# Nanobody design against a putative prophage ribonuclease from Sodalis

Target, a putative ribonuclease (polynucleotidyl transferase), possibly one domain of it: MMNHLMIDIETLGVRASAPLAAIGAVFFEPSTGQLGKAFYARVDPRSDEAAGARAEVDTALWWLRQDTEARAELIIEPRSSARDALNAFLNYINASQIPAGRKHLNIWCKGGNFDVGILDAAFERHGLPIPWHYWRVRDMRTLQCLAQATGYCSPARQILKHHTGEDAYYQAQVVAEIWQRHSDAFIEHC

Starting nanobody, numbered sequentially like the target: QVQLQESGGGLVQAGGSLRLSCAASGRTDSISTIAWFRQTPGKEREFVAAIYLRNGYTLYADSVKGRLTISRGNAKNTVSLQMNVLKPDDTAVYYCAADPDDPDDDEDYWGQGTQVTVSS

All structures and outcomes here are computed predictions, and none is an experimental measurement.

## Trial 1

With Y57L in CDR2 and D105N in CDR3, the nanobody is a far poorer predicted binder than the starting design, which remains the baseline. Binder Y57 hydrogen-bonds to target N87 and rests against L90, L128 and P129, while binder D105 only grazes target K103. The variant has no reliable pose. Leucine lacks tyrosine's hydroxyl and broad ring, a plausible cause, though the replacements are not tested separately.

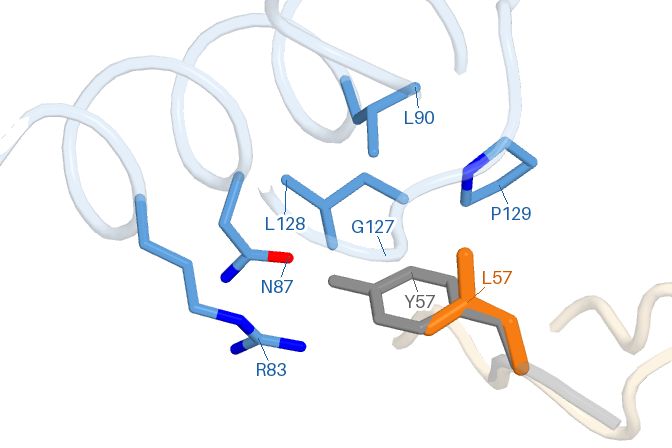
Y57L is overlaid on the earlier pose near target N87, L90, L128 and P129, with the old side chain gray, the new one orange and target residues blue. Dashes in these pictures mark polar contacts in a single prediction; the description keeps to bonds found in a majority of the models.

## Trial 2

P103T, in CDR3, underperforms severely in silico and is dropped. Binder P103 lies against target W135, whereas the threonine variant cannot be placed with confidence. Proline offers a nonpolar ring to the indole and also restrains the backbone, so losing either property could explain the result.

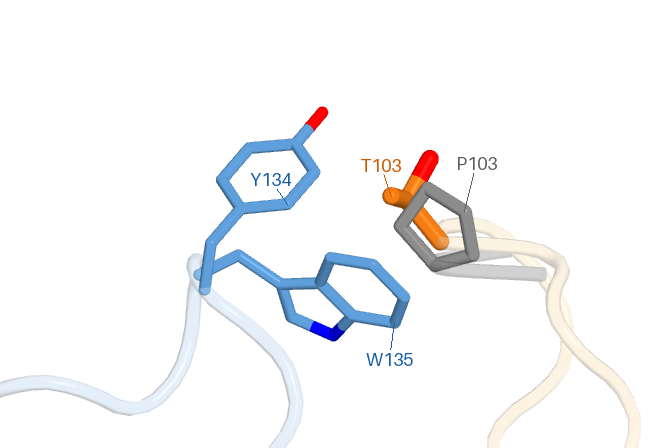
P103T is shown with target Y134 and W135.

## Trial 3

L59H and D105Q together make the modelled interface deteriorate sharply, so the baseline stays. Binder L59, in CDR2, sits against L90 on a target helix, and D105 hardly meets the target. No dependable pose emerges. A polar histidine may suit that leucine contact poorly, but D105Q could also contribute.

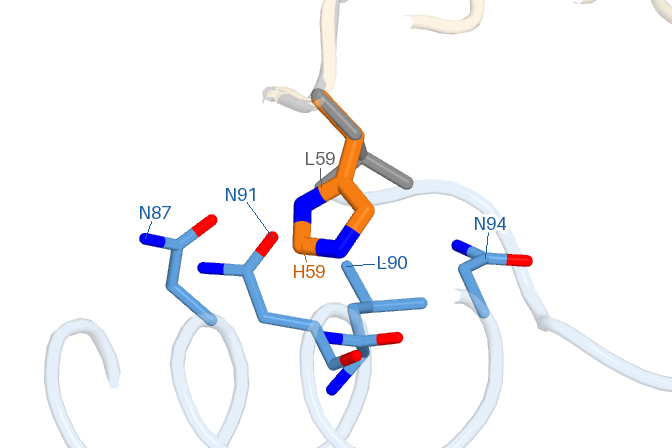
L59H is overlaid on the earlier pose beside target N87, L90, N91 and N94.

## Trial 4

Combining L59I with P103N gives a much poorer predicted binder, and neither is kept. The original residues meet target L90 and W135, respectively, and the variant's placement is uncertain. Isoleucine preserves hydrophobicity but branches closer to the backbone, while asparagine gives up the proline ring. The latter echoes trial 2 and may be sufficient.

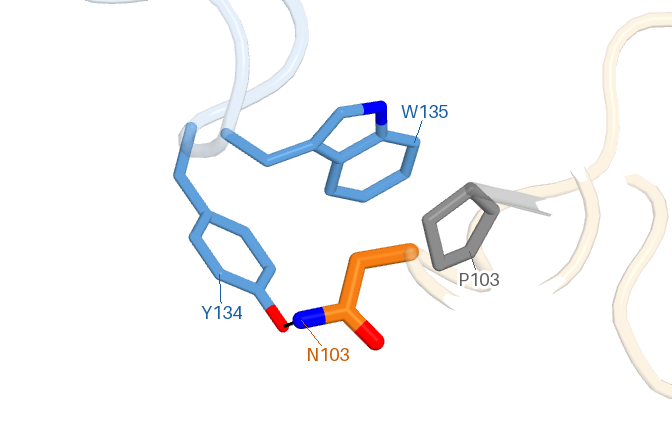
P103N is shown beside target Y134 and W135.

## Trial 5

The set Y52L, Y57V, P103M and D105Q falls far below the baseline in silico and is discarded. In the baseline, both CDR2 tyrosines lean on target P129, Y57 also bonds to N87, and binder P103 covers target W135. No credible pose is found. The replacements are mostly hydrophobic, which suggests that nonpolar character alone cannot stand in for these rings, although their effects are entangled.

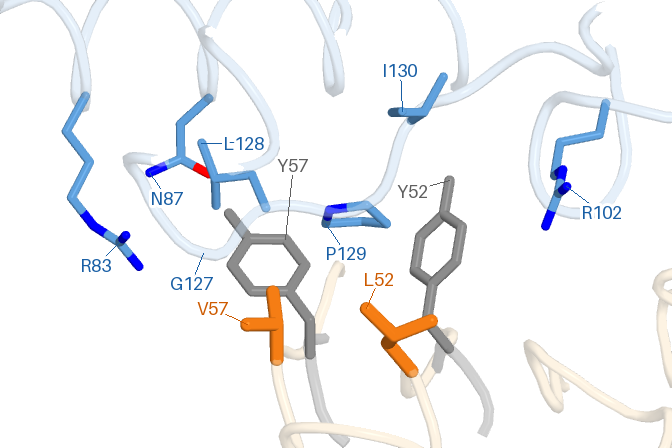
Y57V and Y52L are shown with target N87, R102, L128 and P129.

## Trial 6

P100I, in CDR3, leaves predicted binding essentially unchanged and is not adopted. The proline skims target K103 and H133, and isoleucine adds only a glancing touch on W135. Binder framework residue F47 loses contact with target N94. Unlike binder P103, this proline appears dispensable.

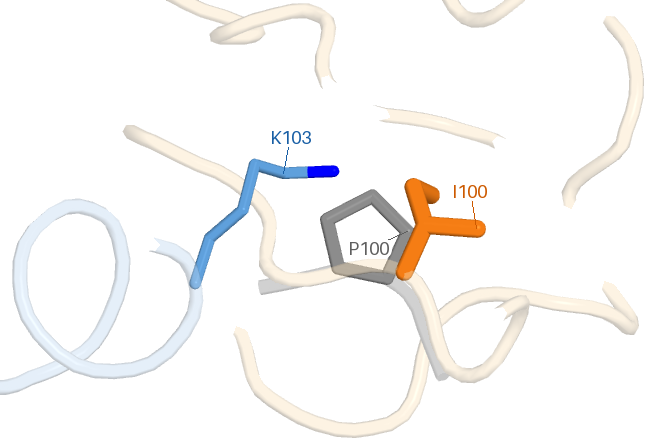
P100I is shown next to target K103.

## Trial 7

N55Q, in CDR2, outperforms the baseline in silico and takes its place. Asparagine only brushes target G127 and P129, but glutamine settles against L128 and P129. Its extra methylene probably provides the reach.

Elsewhere, binder R54 gains a salt bridge to target E124, and binder Y57 now packs against target N87. Framework F47 and W110 lose their contacts with target N94 and P99. The benefit may therefore come partly from how the surrounding loop sits.

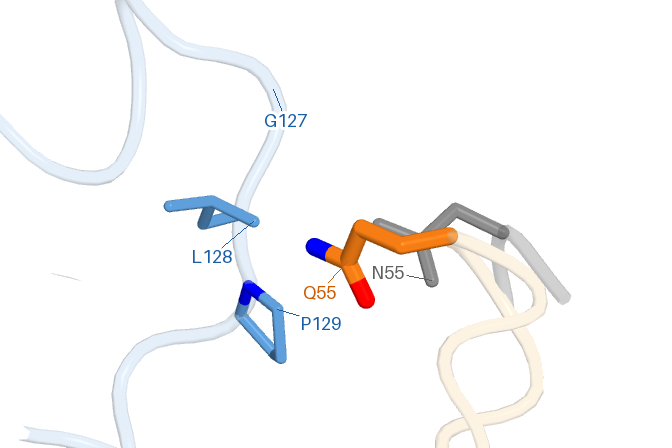
N55Q is shown against target G127, L128 and P129.

## Trial 8

With T33Q in CDR1, Y52I and Q55F in CDR2, and D101N in CDR3, the modelled interface deteriorates badly. The N55Q baseline stands. There, binder Y52 hydrogen-bonds to target N94 and shares P129 with binder Q55, while T33 and D101 make only marginal contact. The variant yields no trustworthy pose. Removing the aromatic ring at 52 or crowding the target loop with phenylalanine could be responsible.

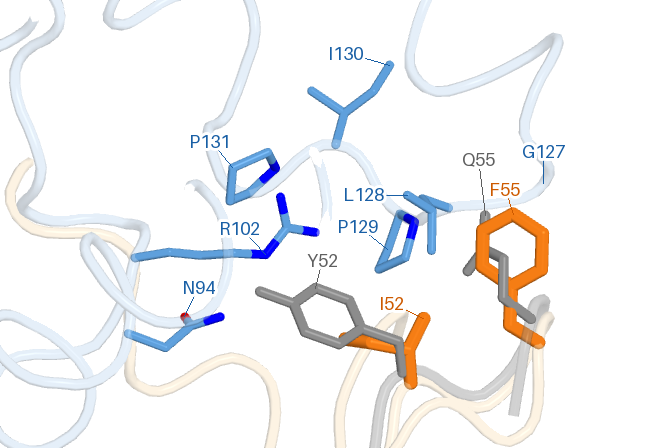
Y52I and Q55F are overlaid on the earlier pose near target N94, R102, L128 and P129.

## Trial 9

G56N and L59F, both in CDR2, produce a better predicted binder and are carried forward. Binder L59, by now resting on target N94, gives way to a ring that spreads across N91, N94, A95 and I98. Position 56 has no persistent target contact before or after, and binder Y57 stops packing against target N87. Broader coverage of the helix is the likeliest explanation, though an effect of G56N on loop shape cannot be excluded.

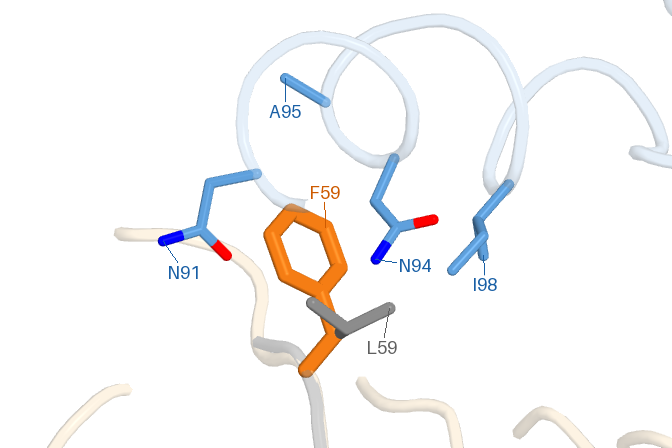
L59F is shown along target N91, N94, A95 and I98.

## Trial 10

The CDR3 pair D102N and P103H underperforms in silico, leaving the baseline in place. Binder position 102 scarcely touches target W135 in either form. Histidine keeps proline's contact with W135 and adds a hydrogen bond to target Y134, so the contacts do not explain the decline. Lost backbone restraint or the removed charge might.

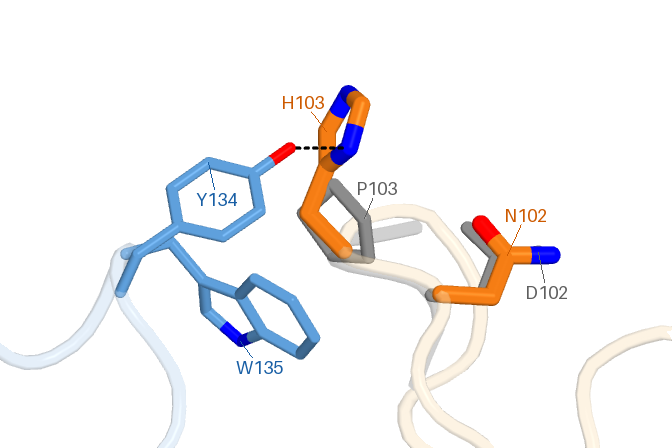
P103H and D102N are shown near target Y134 and W135.

## Trial 11

With Y52W in CDR2 and P100T, D105K and D106N in CDR3, the modelled interface improves, and this becomes the baseline. Tryptophan gives up tyrosine's hydrogen bond to target N94 but still lies against N94, I98, R102 and P129.

Binder T100 and K105, at positions that had little or no contact, form backbone hydrogen bonds with target K103. The backbone bond at binder position 106 moves from target K103 to H104. Binder D99 gains packing and a salt bridge with target K103, and binder E107 trades its backbone bond to K103 for a hydrogen bond to H104. Binder S32 loses its bond to target R102.

A better fit of CDR3 along this basic stretch is a reasonable inference, but no single replacement can be credited.

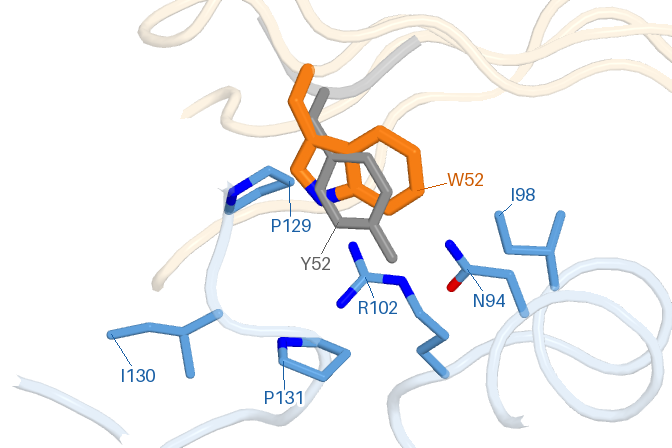
Y52W is shown among target N94, I98, R102 and P129.

## Trial 12

R54S, D101S, D102E and P103I make a far poorer predicted binder and are rejected. Serine cannot maintain binder R54's salt bridge to target E124, and binder positions 101 and 102 remain peripheral. Isoleucine touches both target Y134 and W135, yet binder T100 and E107 lose their bonds to target K103 and H104. Although binder D99 gains packing on target R102, both CDR2 and CDR3 appear less well anchored.

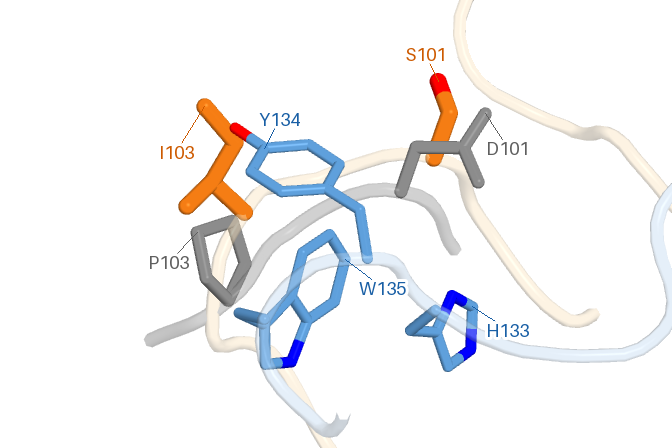
P103I and D101S are shown with target H133, Y134 and W135.

## Trial 13

After F59K and P103V, the modelled interface deteriorates greatly, so neither is retained. Lysine keeps only target N94 from the helical patch that phenylalanine covers, while valine still meets target W135. Binder W52 loses target I98, framework contacts rearrange around target P99 and A100, and binder S32 regains its bond to target R102. A slender, charged chain probably covers the helix poorly, but the missing proline may matter as much.

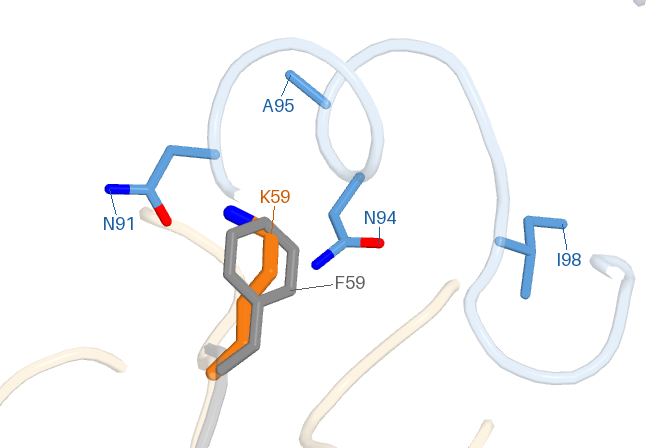
F59K is shown beside target N91, N94, A95 and I98.

## Trial 14

P103Y alone underperforms by a wide margin in silico, and the baseline holds. Tyrosine extends proline's contact with target W135 to include Y134. However, binder T100 loses its backbone bond to target K103, and binder E107 its bond to target H104. These losses, also seen in trial 12, suggest that proline shapes CDR3 for contacts made elsewhere in the loop.

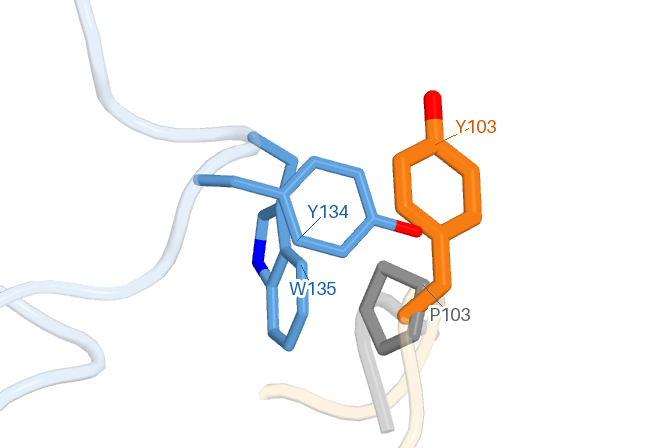
P103Y is shown against target Y134 and W135.

## Trial 15

R54D, Q55S, F59I and P103N yield a much poorer predicted binder and are set aside. Aspartate loses the salt bridge to target E124, whose charge it now shares. Serine no longer reaches target L128 and P129, isoleucine retains only N94, and asparagine stays on W135. The pose shifts, with binder F47 leaving target I98 and P99, and binder W52 leaving target N94. Hydrogen bonds gained from binder S32 and D108 to target R102 and H104 apparently cannot offset the weakened CDR2 contacts.

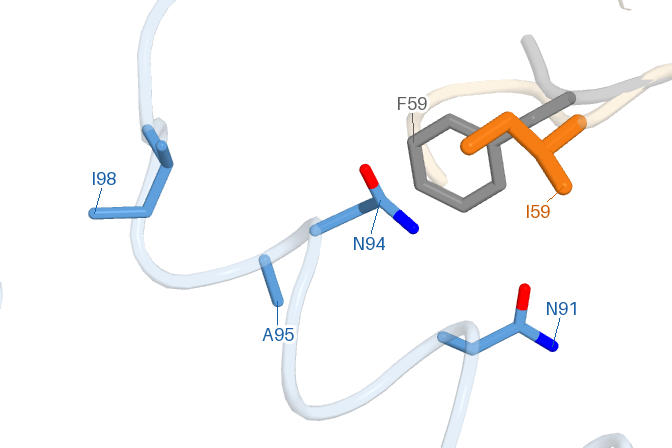
F59I is shown near target N91, N94, A95 and I98.

## The best design

The trial 11 design is the best overall, a far better predicted binder than the start, with a confidently modelled interface. It carries Y52W, N55Q, G56N, L59F, P100T, D105K and D106N.

Final sequence: QVQLQESGGGLVQAGGSLRLSCAASGRTDSISTIAWFRQTPGKEREFVAAIWLRQNYTFYADSVKGRLTISRGNAKNTVSLQMNVLKPDDTAVYYCAADTDDPDKNEDYWGQGTQVTVSS

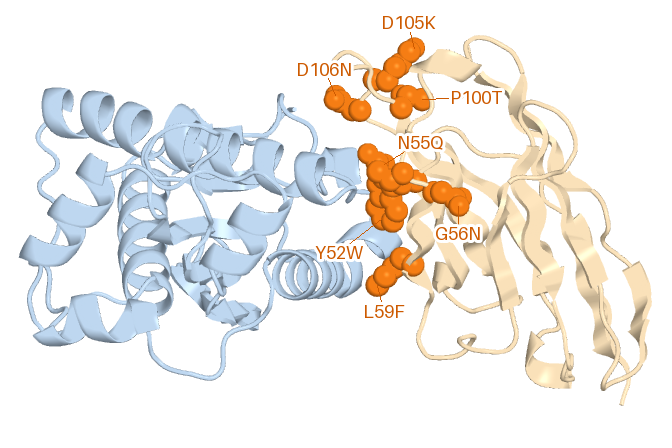
The whole final complex is shown with the target pale blue, the binder pale orange and side chains that differ from the start as orange spheres.

## What the predictions favor

The predictions favor aromatic side chains in CDR2. Binder F59 covers the target helix from N91 to I98, W52 spans N94, I98, R102 and P129, and Y57 combines packing on L90, L128 and P129 with hydrogen bonds to N87 and N91. Beside them, binder position 55 benefits from glutamine's reach, and R54 supplies a positive charge opposite target E124. Framework F37 and F47 add nonpolar contact around target P99.

The target's R102 to H104 stretch is best met by polar partners. Binder D99 forms salt bridges with R102 and K103 and bonds to H133, while binder T33 and E107 hydrogen-bond to R102 and H104. Binder positions 100, 105 and 106 contribute backbone hydrogen bonds, so loop shape may matter more there than side-chain identity.

The clearest thing to avoid is replacing binder P103, which rests on target W135. Every variant lacking it fares worse in silico, even those that add contacts. The predictions also discourage non-aromatic residues at binder positions 52, 57 and 59 and loss of the positive charge at 54, though that evidence comes only from combined replacements.